# Editing a minibinder against an AMP-binding enzyme C-terminal domain

The target is an AMP-binding enzyme C-terminal domain-containing protein from Euteleosteomorpha.

Target sequence: MIIRRGENIYPAEIEQFLHTHPKVQEAQVIGVRDERMGEQVCACIRLKEGQDCSREEIRDFCKGQISHFKIPHYVCVCDSYPLTASGRSRRSN

Starting binder sequence: PSLEEELRENEEMLRVVKRTIKRVSRKLDRLEDNEDRSPAEDKELKMLEEQAGRLEHFRDTLKQRIRKLKRALQ

In silico complex, binder last:
Amino acid sequence: MIIRRGENIYPAEIEQFLHTHPKVQEAQVIGVRDERMGEQVCACIRLKEGQDCSREEIRDFCKGQISHFKIPHYVCVCDSYPLTASGRSRRSN
Amino acid sequence: PSLEEELRENEEMLRVVKRTIKRVSRKLDRLEDNEDRSPAEDKELKMLEEQAGRLEHFRDTLKQRIRKLKRALQ
Repeated sequence: MIIRRGENIYPAEIEQFLHTHPKVQEAQVIGVRDERMGEQVCACIRLKEGQDCSREEIRDFCKGQISHFKIPHYVCVCDSYPLTASGRSRRSN
Repeated sequence: PSLEEELRENEEMLRVVKRTIKRVSRKLDRLEDNEDRSPAEDKELKMLEEQAGRLEHFRDTLKQRIRKLKRALQ
């Protein structure tokens, strides 16, 4: 349970909603503490194989569907592949 | 958003997650040191242990993403 602005926020409710996103394989929601803003909602998103999805796309999916104070402030999006197998990919730059 | 913006966002998330881990760890230490825990305190201990595991997973995910972003910016 996360308490934000005097409201109870339940991670499982947000996780269930995020699982309805067509690109999302798994979502874990946690509360984090910000010195300036108090408790904030944080989501760790694992994508379905071959999908690409930004933090902004996840937040936009939430807008108008759940109360704005439940929308994750922090979103980390990760690949579907184990990083030990593919985490050393390089890009030319 | 640019790769530089994404890096800054992930670094901010990592800082907040690390601070949260410290706060949870301090609570765990106090509860673990208390030999006279009530049933409610035992439940809180288990909840905090689960929370710490989730936070540590999130921290590790962020570290991996940050390494990937830094290499892309070389």

Every structure here is computed, and every outcome comes from comparing predicted interfaces rather than from measurement.

## 1. Are the binder edits V16Y and F58K predicted to be favourable or unfavourable for binding?

Strongly unfavourable in the prediction, so the starting design remains the baseline, the best so far. Binder V16, in the first helix, rests against target V32 and Y74. Binder F58, in the second, covers target strand residues I30, C42, A43 and C44. The variant cannot be placed reliably. A charge on that nonpolar patch is a plausible cause, as is crowding by tyrosine.

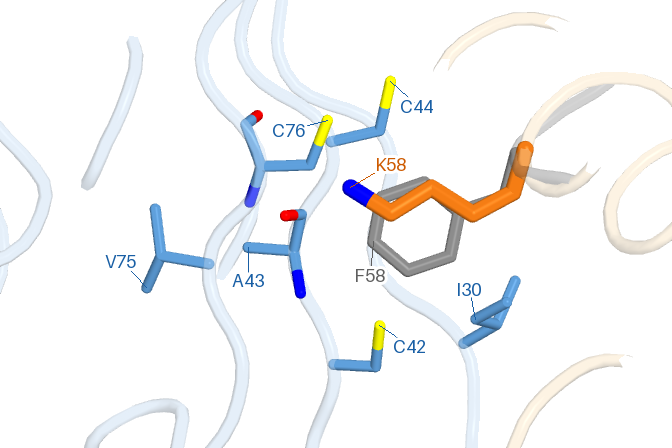
F58K laid onto the earlier pose near target I30, C42, A43 and C44, with the old side chain gray, the new one orange and target residues blue. The close-ups each come from a single predicted structure, whose polar contacts are dashed; the text counts only contacts that most of the models share.

## 2. What happens to predicted binding if R65L is introduced?

Predicted binding increases, and R65L enters the baseline. The arginine, in the binder's second helix, only grazes target V77, whereas leucine packs against target loop residue Y81. This nonpolar contact may help, though the binder also shifts position, which could matter as much.

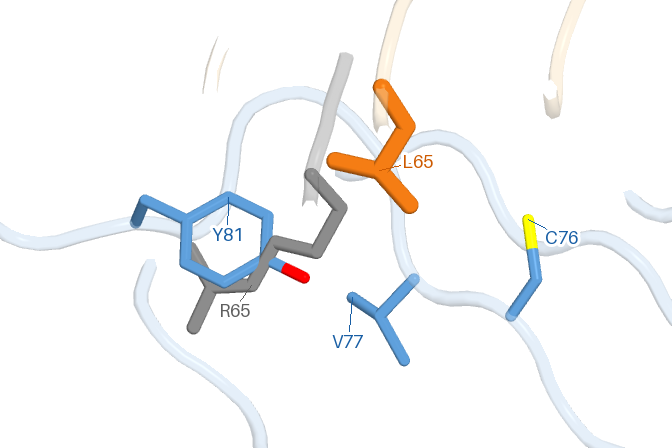
R65L beside target C76, V77 and Y81.

## 3. Is the F58W, L73M variant a predicted gain or loss?

Seemingly a loss, so neither edit is kept. Tryptophan covers the same patch as phenylalanine, which in this baseline includes target Q28. Binder position 73 stays off the interface. The pose moves: binder N10 gains a hydrogen bond to target R55, while binder R54 loses one to the target V29 backbone. The larger ring may be responsible.

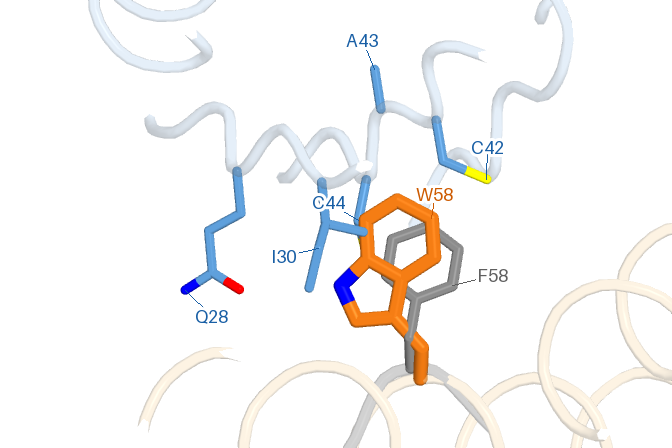
F58W near target Q28, I30, C42 and C44, with the old binder laid onto the new pose.

## 4. Is the E6D, E12G, V17P, R54Q variant predicted to be the better binder?

No, it is predicted far worse and is dropped. No dependable pose emerges. In the baseline, binder E6 forms a salt bridge with target R55, and binder R54 forms one with target E15. Glutamine lacks the charge for that pairing. Binder E12 and V17 hardly meet the target, but glycine and proline could destabilize their helix.

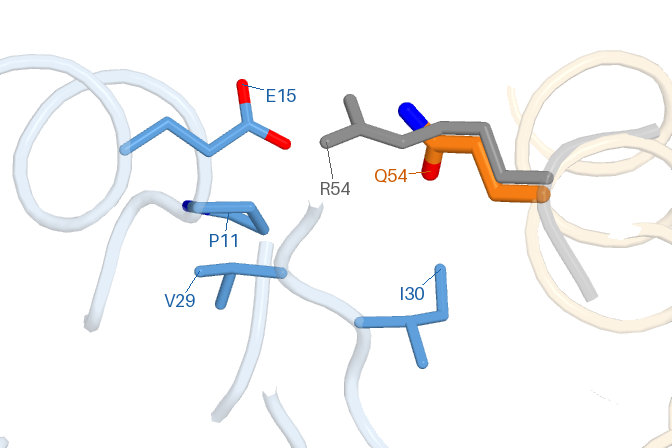
R54Q laid onto the earlier pose near target E15, V29 and I30.

## 5. Are R54H and F58Y expected to be favourable or unfavourable?

Very unfavourable in the model, which finds no convincing pose, and the baseline stands. Histidine is shorter than arginine and mostly uncharged, so it is a poor substitute opposite target E15. Tyrosine brings a hydroxyl to the nonpolar patch beneath binder F58. Either could be responsible.

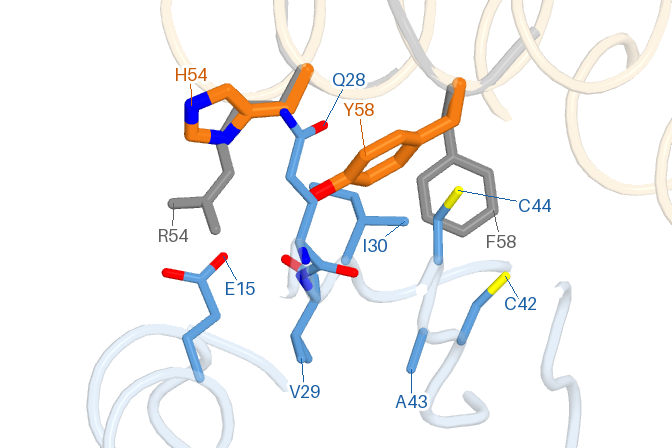
F58Y and R54H laid onto the earlier pose near target E15, V29, I30 and C44.

## 6. What does introducing E6Q and F58Y do to modelled binding?

Modelled binding falls sharply, the pose is again uncertain, and both edits are discarded. E6Q removes the charge that pairs with target R55. F58Y is shared with the previous trial, which casts suspicion on its hydroxyl without isolating it.

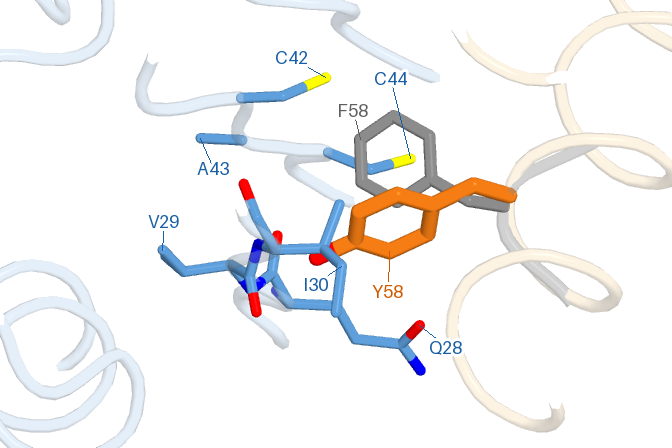
F58Y laid onto the earlier pose near target Q28, I30, C42 and C44.

## 7. Does the L3W, Q51V, F58D, L69M variant look like a predicted gain or loss?

Seemingly a large loss, with no reliable placement, so nothing carries forward. Binder L3 and L69 have no stable contacts in the baseline, and Q51 only brushes target G31. The likeliest cause is F58D, which replaces a well-packed ring with a small charged group that is costly to bury.

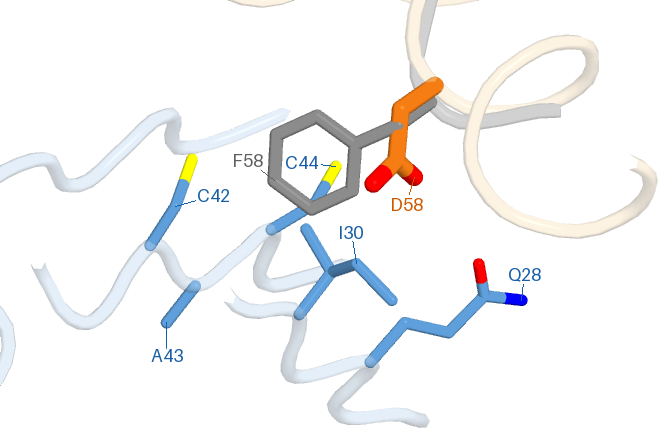
F58D laid onto the earlier pose near target I30, C42, A43 and C44.

## 8. Is the R19K, R54F, L65E, L73N variant predicted to bind better?

No, it is predicted worse and is set aside. Binder K19 gains a salt bridge with target E35, but F54 gives up arginine's bonds to target E15 and V29. As the pose shifts, F54 settles on target Q28, I30, C42 and C44, while binder F58 loses target I30 and A43. The two rings may be competing for one patch. Binder E65 loses leucine's contact with target Y81, and N73 stays clear of the target.

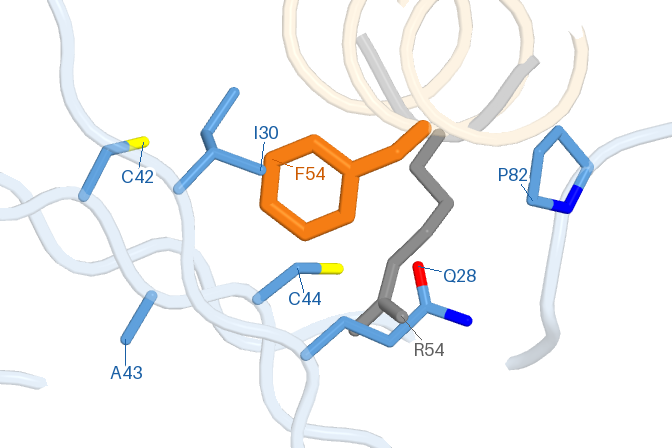
R54F near target Q28, I30, C42 and C44, with the old binder laid onto the new pose.

## 9. Is L55P favourable or unfavourable for predicted binding?

Neither; it looks neutral in the model, and leucine stays. Binder L55 packs against target I30, which proline only skims in a shifted pose. That packing appears dispensable, though the contacts do not explain why a proline is tolerated within the second helix.

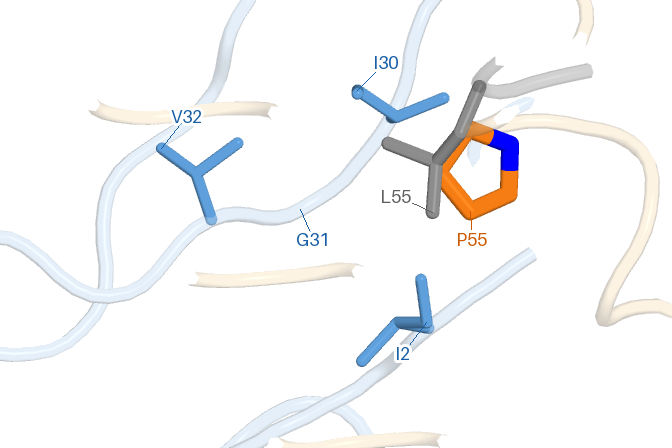
L55P beside target I30, G31 and V32.

## 10. What happens to computed binding with F58W alone?

Computed binding decreases, so phenylalanine stays. Tryptophan keeps the same neighbours and adds a hydrogen bond to target Q28. The binder shifts, its N10 bonding to target R55 and its E12 packing against target Y74. These gains do not explain the loss, but the bulkier ring may fit less comfortably.

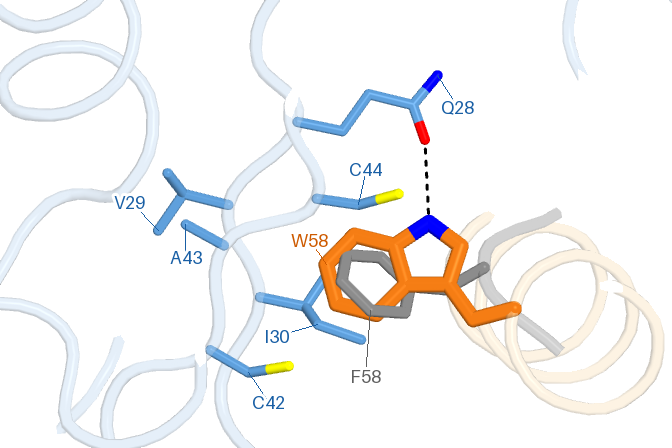
F58W beside target Q28, I30, C42, A43 and C44.

## 11. Would the E6F, R54F, H57N, F58M variant be a gain or a loss in the prediction?

Seemingly a heavy loss, and the baseline is unchanged. The edits remove the binder's charged partners for target R55 and E15, alter the residue that hydrogen-bonds to target Q28, and replace the central ring with a flexible chain. No trustworthy pose remains, and no single edit can be blamed.

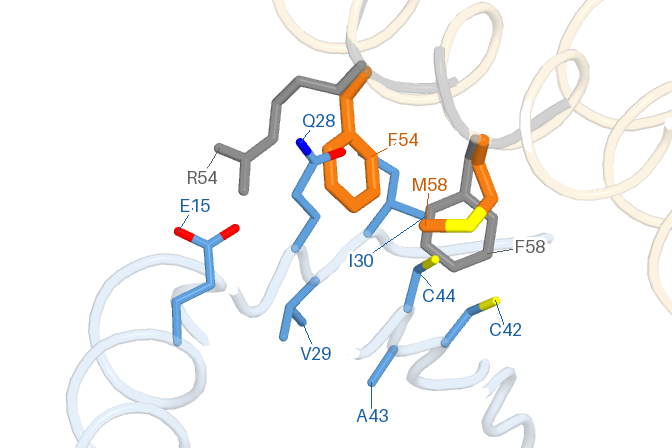
R54F and F58M laid onto the earlier pose near target E15, Q28, I30 and C44.

## 12. Is the N10Y, F58L, L65P, L73H variant predicted to be the better binder?

No, it is predicted comparable and is not adopted. Binder L58 retains only target C44, P65 loses target Y81, and H73 makes no lasting contact. Meanwhile, binder Y10 packs against target R55 and C76, which asparagine only grazes, and hydrogen-bonds to the target V77 backbone. Gains on the first helix may offset losses on the second.

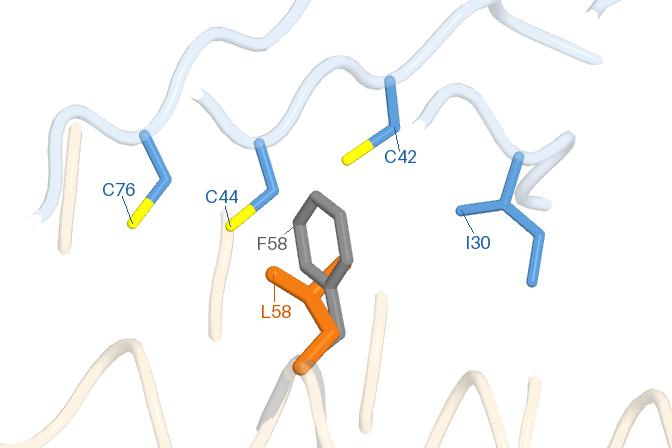
F58L near target I30, C42, C44 and C76, with the old binder laid onto the new pose.

## 13. Are E12D and L73M predicted to be favourable or unfavourable?

Neither; the predicted effect is neutral, and both are left out. Shortening binder E12 gives up only a glancing contact with target Y74, and binder position 73 remains off the interface. Conservative changes at such peripheral sites probably have little to disturb.

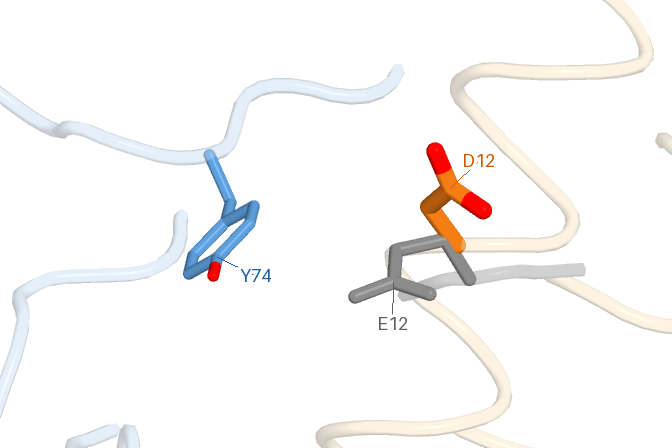
E12D beside target Y74.

## 14. What happens to predicted binding when E9Y and L69Y are introduced?

Predicted binding increases greatly, and both edits join the baseline. Binder E9, in the first helix, forms a salt bridge with target R55. Tyrosine instead packs against target R55 and Y74 and hydrogen-bonds to the target V75 backbone, a role suited to a flat ring with a polar tip.

Binder Y69 just reaches target V77, where leucine has no stable contact. Elsewhere, binder K68 gains target L83 and binder V16 loses target Y74. The contacts point toward Y9, but neither edit is tested alone.

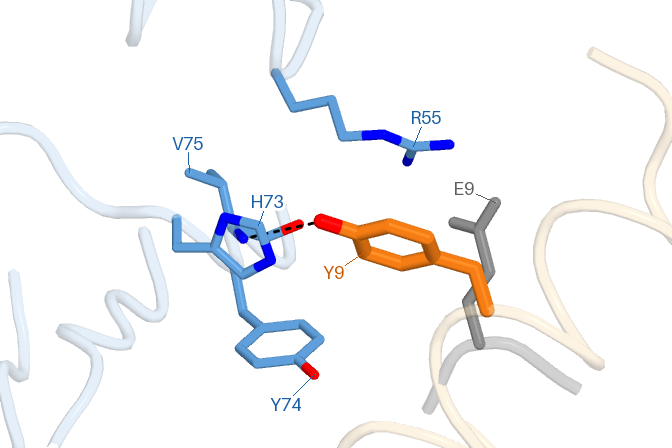
E9Y beside target R55, Y74 and V75.

## 15. Is the R19I, R23E, Q51P, F58R variant an expected gain or loss?

Seemingly a large loss, so it is discarded. Binder E23 replaces a like-charge encounter with target R33 with a salt bridge, and binder I19 packs against that same arginine. However, binder R58 loses target C42 and A43 and puts a charge on the nonpolar patch, despite bonding to the target Q28 backbone. Binder P51 loses a faint contact with target G31 and may distort the second helix, whose H57, L65 and K68 also shed contacts. These costs plausibly outweigh the improved charge pairing.

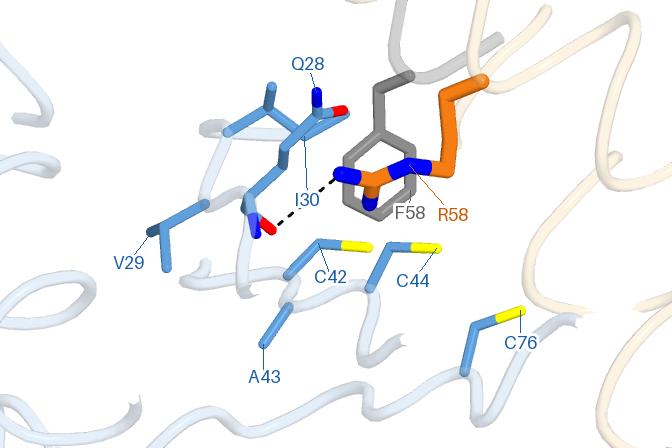
F58R beside target Q28, I30, C42 and C44.

## 16. Is the E6T, F58V variant predicted to bind better?

No, it is predicted comparable, and the baseline holds. Binder T6 loses the salt bridge with target R55, and V58 retains only target I30 and C44. Binder V16 regains target Y74, and binder Y69 takes over target L83 from K68. A smaller nonpolar residue at 58 thus seems tolerable, perhaps helped by the support from binder Y9.

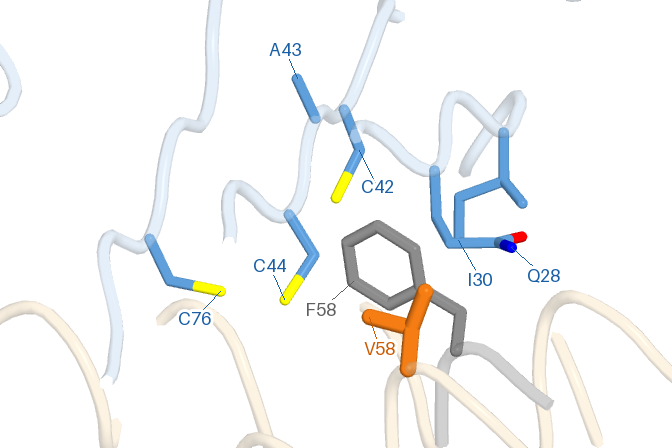
F58V beside target I30, C42 and C44.

## 17. Are E12A, R23Y, L55K and L65E expected to be favourable or unfavourable?

Favourable in the prediction, and all four are kept. Binder Y23 packs against target R33 without arginine's charge repulsion. Binder K55 preserves leucine's packing on target I30 and adds a hydrogen bond to the target G31 backbone. Binder E65 packs against target C76 as well as C78, which leucine contacts in this baseline. Binder position 12 is off the interface both before and after.

Elsewhere, binder Y9 bonds to target R59, binder K68 bonds to the target D79 backbone, and binder Y69 packs on target L83, while binder H57 loses target Q28. No single edit can claim the gain. L65E also appears in trial 8's loss, so its value may depend on context.

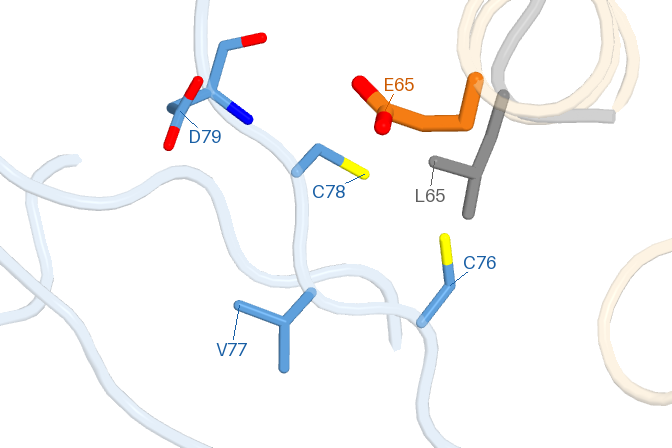
L65E beside target C76, V77, C78 and D79.

## Which design comes out best?

The variant from trial 17 does, with a confidently modelled interface and predicted binding far better than the start's. It carries E9Y, E12A, R23Y, L55K, R65E (by way of leucine) and L69Y.

Final binder sequence: PSLEEELRYNEAMLRVVKRTIKYVSRKLDRLEDNEDRSPAEDKELKMLEEQAGRKEHFRDTLKQEIRKYKRALQ

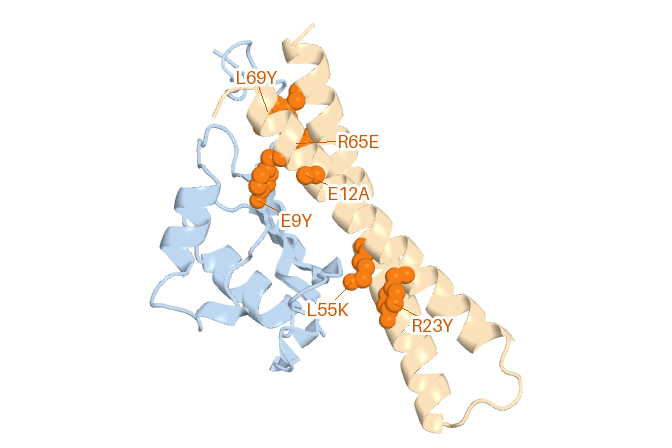
The final complex, with the target pale blue, the binder pale orange and side chains that differ from the start as orange spheres.

## What does this target want from a binder?

The predictions favor a nonpolar core against the target's strands. Binder F58 covers target I30, C42, A43 and C44, flanked by binder M13, V16, V17 and L62. Leucine or valine at 58 is tolerated alongside other edits. Tryptophan is worse even alone, and every variant with tyrosine, methionine or a charge there fares far worse, though always with other changes.

Around that core, the predictions favor side chains that both pack and hydrogen-bond: binder Y9 at target R55, R59 and V75, and binder K55 at target I30 and G31. Arginine at binder 54 pairs with target E15 and the V29 backbone, and every variant replacing it loses ground, although none isolates the change. At the edges, the best design sets binder tyrosines 23 and 69 against target R33 and L83. Binder 65 does better as leucine than arginine, and also accepts glutamate. Binder 12 and 73 appear to contribute little.

Overall, the predictions favor avoiding extra bulk or charge at binder 58, loss of the arginine at binder 54, and probably a positive charge facing target R33.